A helical surface crowded with glutamates poses a problem of balance: a binder must accommodate the charge, although salt bridges compete with water, while also fitting the nonpolar side chains in between. The AlNc14C3G490 protein from Albugo, represented here by what may be a single domain, presented such a surface to an arginine-rich minibinder of 79 residues.

Target sequence: MPTDSELLKVAALMVMRAKAIQNRLLTVQNSIRCESLEIEILEEETLNSENRLREIEIYIVEVQEDMDACHSGMTYQEYSSELRELQAERHGELDLLQQSFLMRKSHEEKKRELEVNEASLQTNLKELHMQCCNLWDWVSQTSQHAITPPLKCL

Starting binder: RRRLRYLRRRYRYLNGRIRRIARALADQGGGDPSSRRFRRRILRYLKRAQRKAKRKLLRAARDDDDDDDDDDDDEEFEA

A model of the two together, with the target as the first chain:
């Protein structure tokens, strides 16, 4: 049969472990918040790049039509130079769009991993709380009266 | 005319986007190093695009020779 001194040591160890789990849980929760902010920023940048690509594509078509319809408003070399610069801008935006998408997916994967870790820590804390309640239920059976455990049970 | 409207819209758009990215760099400071490097690369790209757009806009405004007698847009866009 455990002594009161042994029960106090077990209770102290459970409290220390619960505090450690709570501290890790706060760290994980803050990391989830940071990842969510990064994802939001990258989503906005994706939309910005998509909007700009649409505008560049429209203008490329307009320049091509002007070039095809008129051989005298600007020189052919001036139209060709304008189109070349527009295509370079288009490729730059496509590159940014791809990189924003890949970075966003990387942050989404990190967030999912953190959420799994959060759920695991919450489960461990709940199990520890239940172990504390079971310990005090066992003690209260020897005393003939219900005793409130040091950590509240659900 | 179409070209001027396109260049004005694009310059305004680039200014807004540059401002948002610069704020994100200043406010978050932190993020991980690869997010900061990515934001700096975007900012460099956007600033190059902004300088090009400004040059094209100013050149197009000059070439317009300009029966644009009620045009205060150029003065406001400099802000």
């Amino acid at each position: 049969m455990p002594t009161d001194s042994e029960l106090l040591k077990v209770a102290a160890l459970m409290v220390m472990r619960a505090k450690a789990i709570q501290n890790r849980l706060l760290t994980v929760q803050n990391s989830i918040r940071c990842e969510s902010l990064e994802i939001e920023i990258l989503e906005e940048e994706t939309l910005n790049s998509e909007n700009r690509l649409r505008e560049i594509e429209i203008y490329i078509v307009e320049v091509q039509e002007d070039m095809d319809a008129c051989h005298s408003g600007m020189t052919y070399q001036e139209y060709s130079s304008e189109l070349r610069e527009l295509q370079a801008e288009r490729h730059g935006e496509l590159d940014l769009l791809q990189q924003s998408f890949l970075m966003r997916k990387s942050h989404e994967e990190k967030k999912r991993e953190l959420e799994v870790n959060e759920a695991s820590l919450q489960t461990n804390l709940k199990e520890l709380h239940m172990q504390c309640c079971n310990l005090w239920d066992w003690v209260s059976q020897t005393s003939q009266h219900a005793i409130t455990p040091p950590l509240k049970c659900l | 005319r179409r070209r001027l409207r396109y260049l004005r819209r694009r310059y305004r758009y680039l200014n807004g986007r540059i401002r948002r990215i610069a704020r994100a760099l200043a406010d978050q400071g932190g993020g991980d190093p690869s997010s900061r490097r990515f934001r700096r690369r975007i900012l460099r790209y956007l600033k190059r695009a902004q300088r090009k757009a400004k040059r094209k806009l100013l050149r197009a405004a000059r070439d317009d020779d300009d029966d644009d007698d009620d045009d205060d847009d150029d003065e406001e866009f400099e802000a």

All structures and outcomes here were computed, and no experiment supports them. Each trial made substitutions in the incumbent, the best binder up to that point, and was compared with it.

Trial 1, S35T, was predicted to strengthen binding greatly, and it became the incumbent. In the binder's second helix, serine and threonine both hydrogen-bonded to target H107. Elsewhere, binder R9 gained a salt bridge to target E55, and binder R17 lost one to target E45. Threonine's extra methyl group may have steadied the local geometry, but the contacts did not explain so large an effect.

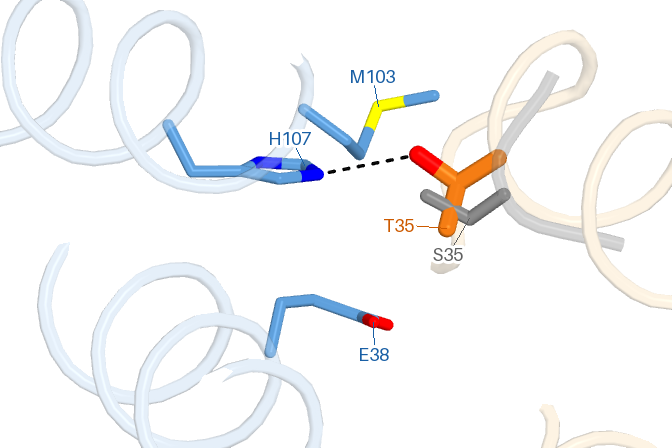
S35T beside target E38, M103 and H107, with the old side chain gray, the new one orange and target residues blue. Dashes in these pictures mark polar contacts in a single prediction; the description keeps to bonds found in a majority of the models.

In trial 2, K56I lowered predicted affinity sharply. The lysine, on the second helix, had formed salt bridges with target E85 and E89, whereas isoleucine found no lasting partner. That acidic pair probably favored a long, positively charged side chain, so the lysine stayed.

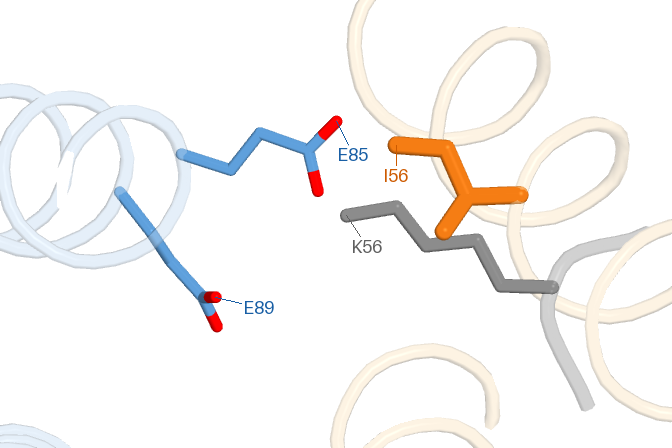
K56I with target E85 and E89.

Trial 3, Y13N/F38I/R41F, was predicted to bind far more weakly. Binder Y13 had lain against target N48, R52 and E93, hydrogen-bonding to the last, while asparagine only grazed the first two. Binder I38 kept the phenylalanine's contact with target M103 but lost Q99, and position 41 remained at the fringe. Reduced packing was a plausible cause, though no single substitution could be blamed.

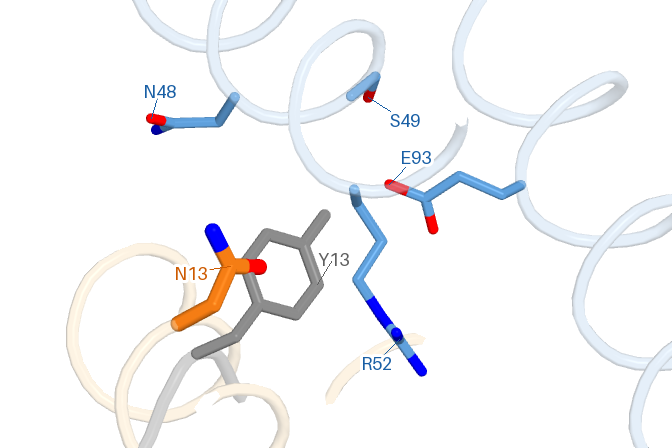
Y13N with target N48, S49, R52 and E93.

R2L/R17T/F38A, in trial 4, left predicted affinity about level and was not adopted. Binder L2 traded a salt bridge to target D66 for packing against E62. Binder T17 hydrogen-bonded to target R52 in place of the arginine's links to S49 and E93, and binder A38 scarcely reached target M103. New packing by binder L14, Y45 and L46 may have offset the losses.

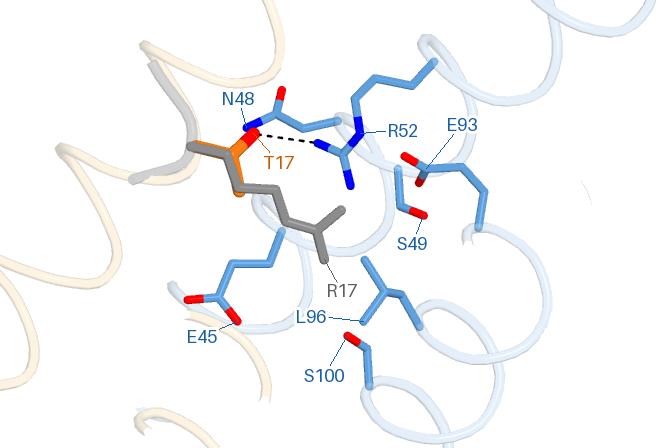
R17T with target residues including N48, S49, R52 and E93.

Trial 5, I42F, was predicted to impair binding severely. The isoleucine, on the second helix, had rested against target L96. With phenylalanine the complex could not be modelled with confidence, so crowding by the larger ring remained only a conjecture.

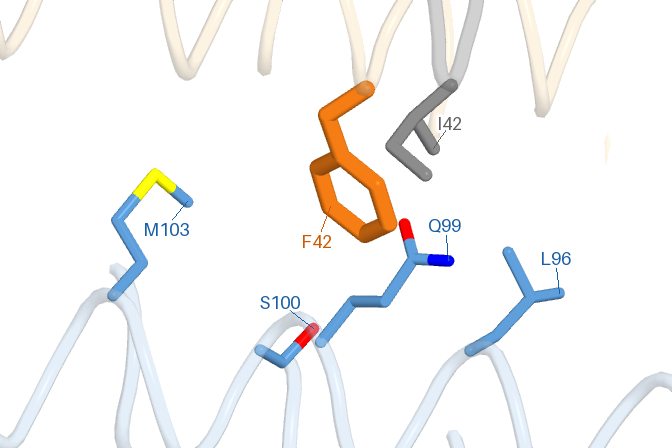
I42F with target L96, Q99, S100 and M103.

Predicted affinity was much lower with R2S/R20I/A24F in trial 6. Binder S2 replaced the salt bridge to target D66 with a hydrogen bond to E62, and binder I20 gave up the arginine's packing and salt bridge with target E44. Binder F24 gained packing against target E38 and I41, which apparently did not make up for the other changes along the first helix.

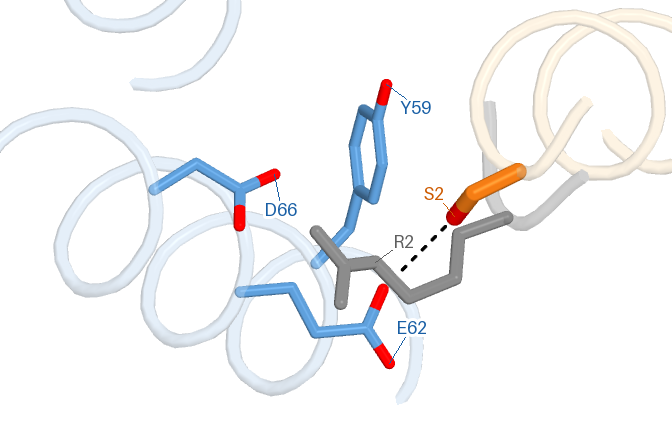
R2S with target Y59, E62 and D66.

Trial 7, I42K, was predicted to weaken binding greatly. It put a charge where isoleucine had met target L96, and no reliable arrangement of the complex emerged. As both a ring and a flexible cation had fared badly here, a compact aliphatic side chain seemed the better fit.

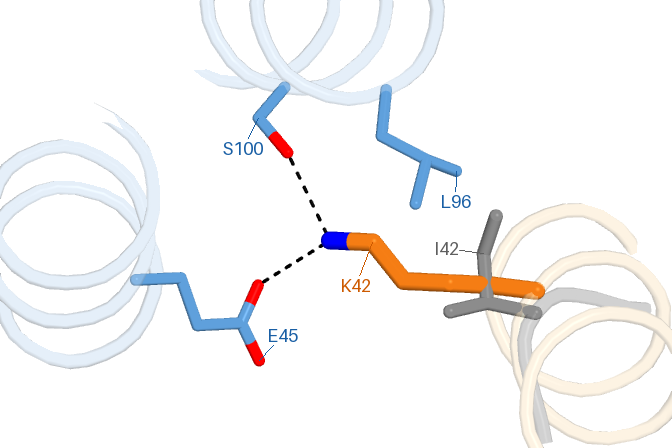
I42K with target E45, L96 and S100.

With R2K/R3N/R9N, trial 8 was predicted to bind much more weakly. These first-helix arginines had formed salt bridges with target D66, E82 and E55, respectively, and binder R3 had also leaned on target Y59. The variant's placement was too uncertain to assign new contacts. Removing two positive charges opposite an acidic surface may have been costly, but the effects were not separated.

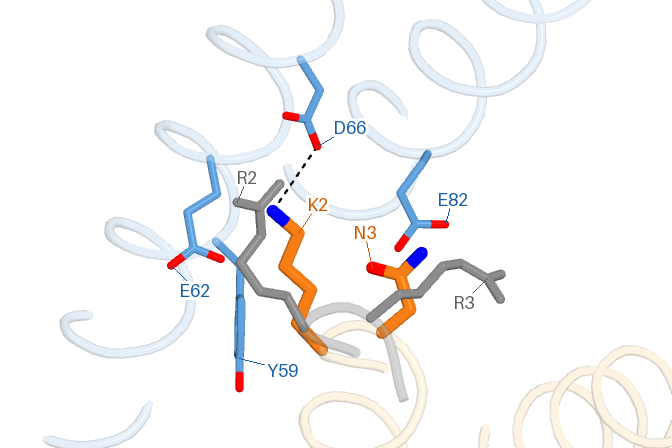
R2K/R3N with target Y59, E62, D66 and E82.

Y6L/I21N brought a steep fall in predicted affinity in trial 9, again without a trustworthy model of the complex. Binder Y6 had packed against target R52, I56, Y59 and L86 and hydrogen-bonded to R52 and E89, whereas binder I21 had only brushed target E45. Leucine lacks both the broad ring and the hydroxyl, making the tyrosine the likelier loss, although asparagine could also have destabilized the first helix.

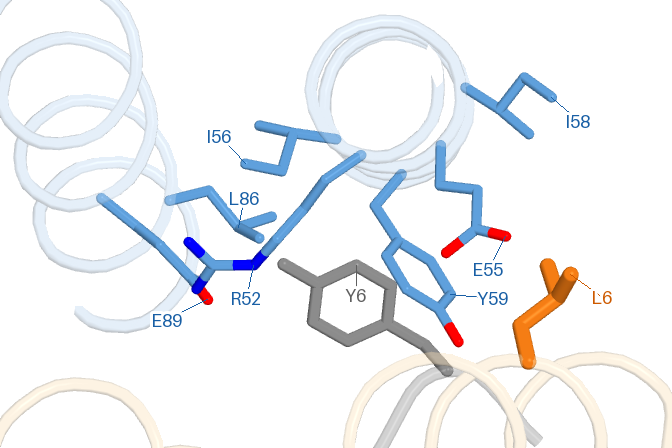
Y6L with target residues including R52, I56, Y59, L86 and E89.

Trial 10, Y13T/R41K/K52R, was predicted to improve binding, and all three substitutions entered the incumbent. Binder K41 formed a salt bridge with target D95 and both packed against and hydrogen-bonded to Q99, which the arginine had hardly reached. Binder T13 lost the tyrosine's contacts, and binder position 52 had no stable partner before or after. Elsewhere, binder F38 gained packing against target L42. The lysine offered the most direct explanation, without being isolated; the result also showed that a ring at binder position 13 was dispensable in this setting.

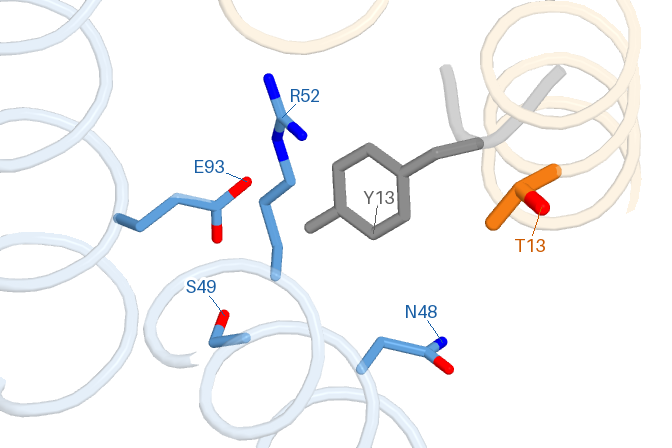
Y13T with target N48, S49, R52 and E93.

Predicted affinity was higher with R9M/R17Q in trial 11, and this variant became the incumbent. Binder M9 packed against target E55, which the arginine had by then only skimmed. Binder Q17 gave up salt bridges to target E45 and E93 for hydrogen bonds to N48 and R52, while binder R2 gained a salt bridge to target E65. A neutral amide may have suited the neighborhood of target R52 better than another cation, though the two substitutions shared the credit.

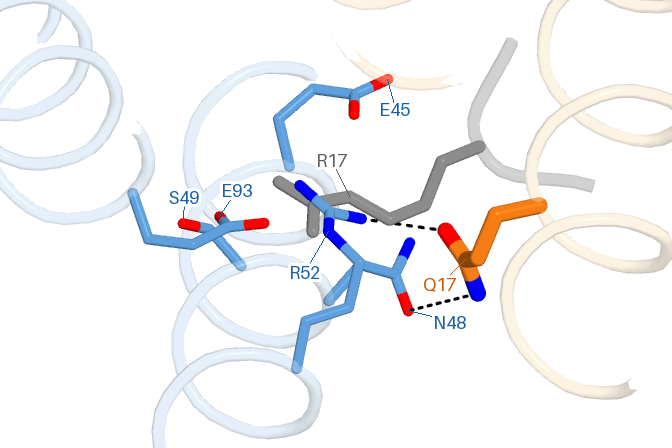
R17Q with target E45, N48, S49, R52 and E93.

Trial 12, S34E/F38L, made little difference to predicted binding and was set aside. Binder F38 had spanned target L42, L96, Q99, S100 and M103, of which leucine retained only the last two. Binder E34 packed against target M103, which serine had merely grazed, and binder R10 gained a salt bridge to target E93. As in trial 4, the ring could be spared when accompanied by other changes.

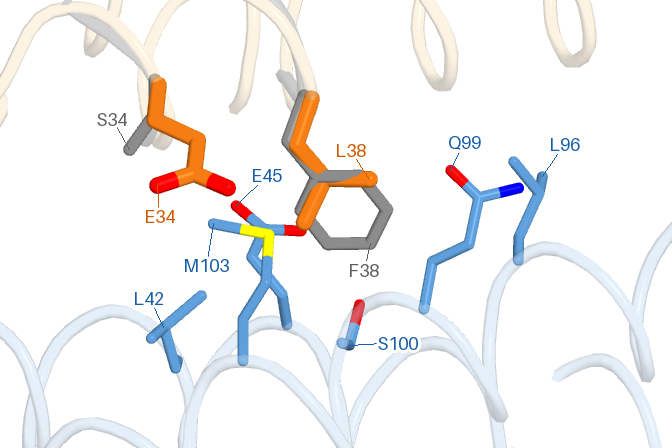
S34E/F38L with target residues including L42, L96, Q99, S100 and M103.

In trial 13, L46H was predicted to weaken binding greatly. The leucine, on the second helix, had packed against target R52, while histidine made only glancing contact with R52 and L96. Binder R2 and T13 also lost their links to target E65 and E55. A polar ring was probably a poor replacement for an aliphatic group beside the arginine's hydrocarbon stem.

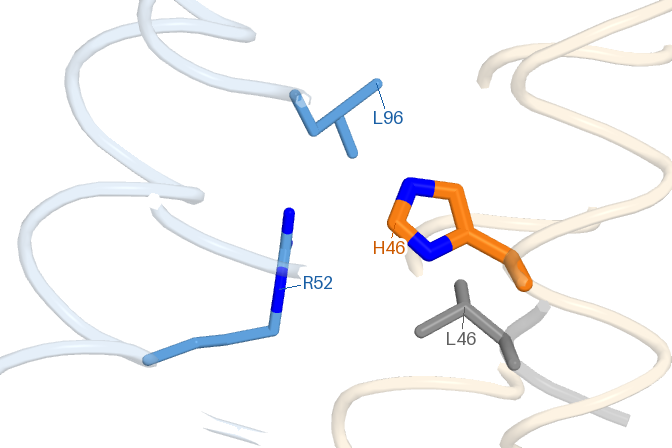
L46H with target R52 and L96.

Trial 14 introduced I42K into the newer incumbent, and it was predicted to impair binding. This time contacts could be assigned: where isoleucine had packed against target E45 and L96, lysine kept L96 and formed a salt bridge with E45, but sat close to the positive target R52. Binder R20 lost its own bridge to target E45. Repulsion and competition for the glutamate may have outweighed the new ion pair.

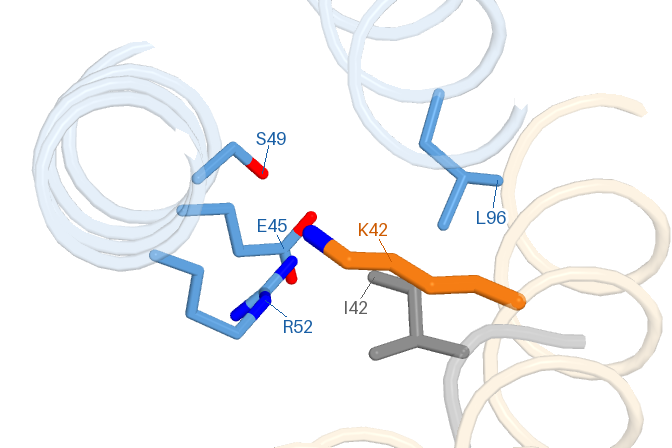
I42K with target E45, S49, R52 and L96.

I42L, in trial 15, was predicted to bind more weakly. Leucine packed against target E45 and L96 just as isoleucine had, so its immediate partners did not explain the decline. Binder Q17 lost its hydrogen bond to target N48, hinting at a shift in fit. Taken together, the replacements suggested that isoleucine's particular branched shape mattered here, beyond being nonpolar.

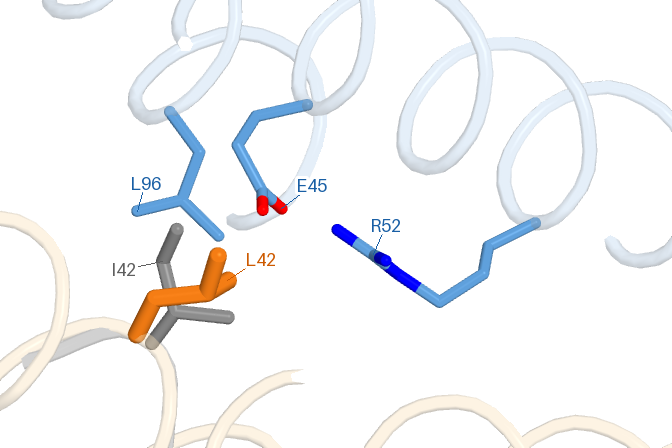
I42L with target E45, R52 and L96.

Predicted affinity was essentially unchanged by G31A in trial 16, and the glycine stayed. In the loop between the binder's helices, it had brushed target E38 and I41, while alanine brushed only E38. The added methyl apparently found little to grip.

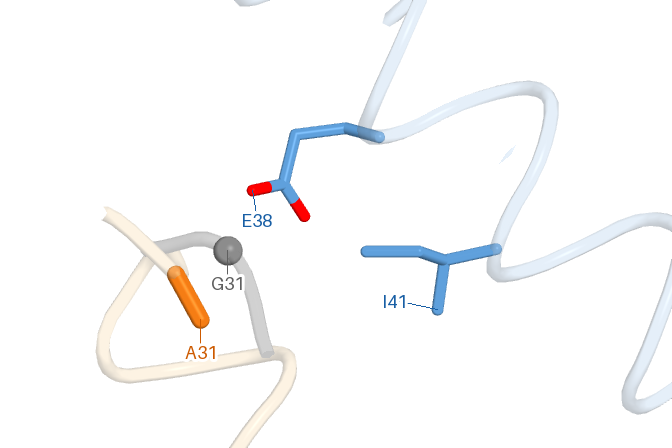
G31A with target E38 and I41.

Trial 17, R10A/Y45F/L46H, was predicted to weaken binding. Binder A10 lost the arginine's salt bridge to target E89 and its packing against I56. Binder F45 still lay against target G92, E93 and L96 but, lacking a hydroxyl, lost hydrogen bonds to E93 and the E89 backbone. Binder H46 exchanged packing against target R52 for a hydrogen bond to E93. Since L46H alone had been unfavorable, the costs of the other two substitutions remained uncertain.

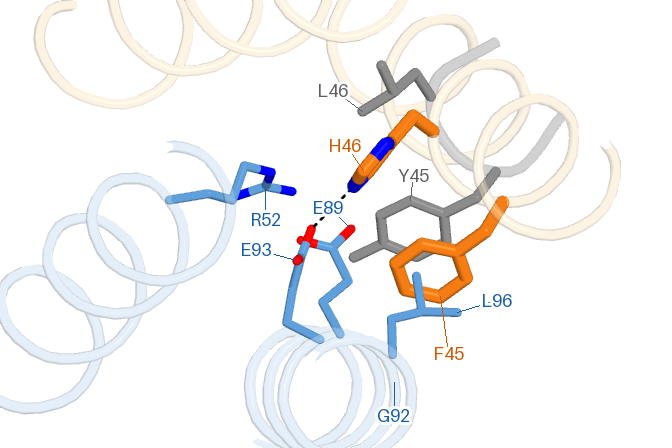
Y45F/L46H with target R52, E89, G92, E93 and L96.

D27L/Q28M/R51A was predicted to bind about as tightly as the incumbent in trial 18 and was not retained. None of the original residues had held a steady contact. At the end of the first helix, binder L27 reached target L37; in the loop, binder M28 met target L37, E38 and I41; binder A51 stayed unengaged. The extra packing brought no net gain, perhaps because binder Q17 lost a hydrogen bond to target N48, though gaining one to its backbone, and binder R20 lost its bridge to target E45.

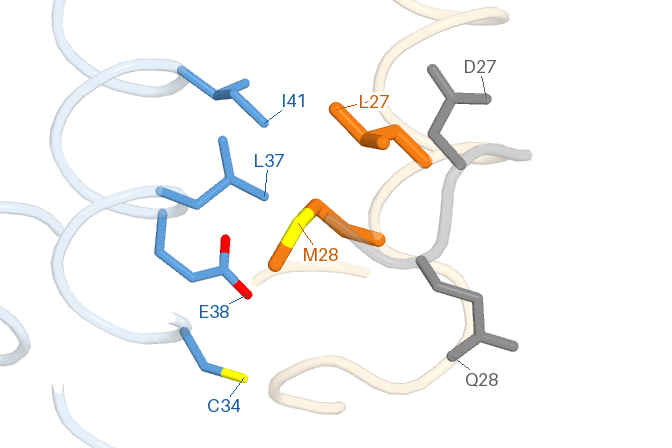
D27L/Q28M with target C34, L37, E38 and I41, the old binder superimposed on the new pose.

Trial 19, R2D, had no appreciable effect on predicted binding, and the arginine stayed. Aspartate kept the packing against target E62 but lost salt bridges to E65 and D66, placing negative charge near E62 and D66. Tolerance of this reversal suggested that ion pairs at the binder's tip, presumably exposed to water, contributed little.

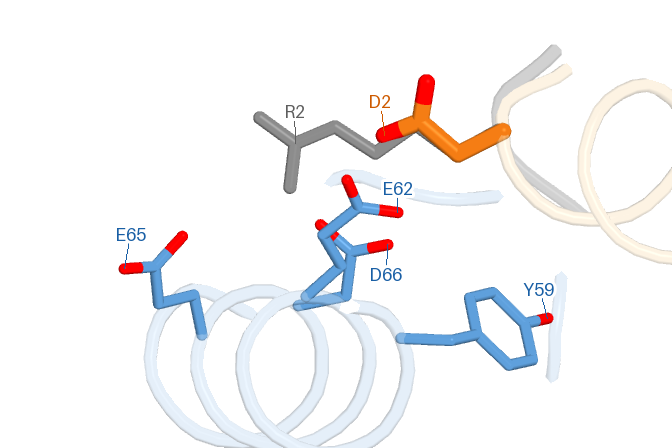
R2D with target Y59, E62, E65 and D66.

The best design overall was the one from trial 11, carrying R9M/Y13T/R17Q/S35T/R41K/K52R. It had a confidently modelled interface and was predicted to bind far more tightly than the starting binder.

Final binder: RRRLRYLRMRYRTLNGQIRRIARALADQGGGDPSTRRFRRKILRYLKRAQRRAKRKLLRAARDDDDDDDDDDDDEEFEA

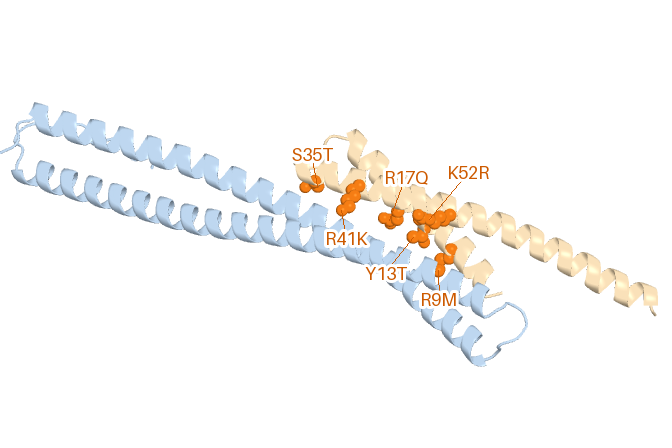
The whole final complex, with the target pale blue, the binder pale orange and side chains that differ from the start as orange spheres.

For this target, the predictions favor a binder that combines closely fitted packing with selectively placed charge. Single substitutions gave the clearest evidence, all on the binder's second helix: isoleucine at 42 against target E45 and L96, leucine at 46 against target R52, lysine at 56 facing target E85, and threonine at 35, which finally hydrogen-bonded to target E38. Combined substitutions gave less direct support for binder Y6 against target Y59 and L86, binder Y45 against target G92, E93 and L96, and binder R3, R10 and R20 paired with target E82, E89 and E44. They also favored binder K41 near target Q99 and neutral side chains at binder positions 9, 13 and 17, facing target E55, N48 and R52. Binder positions 2 and 31 appeared permissive, and position 38 accepted smaller side chains in some combinations. The predictions argue against phenylalanine, lysine or even leucine at binder position 42, histidine at 46 and isoleucine at 56, and against assuming that every added salt bridge or nonpolar contact will help.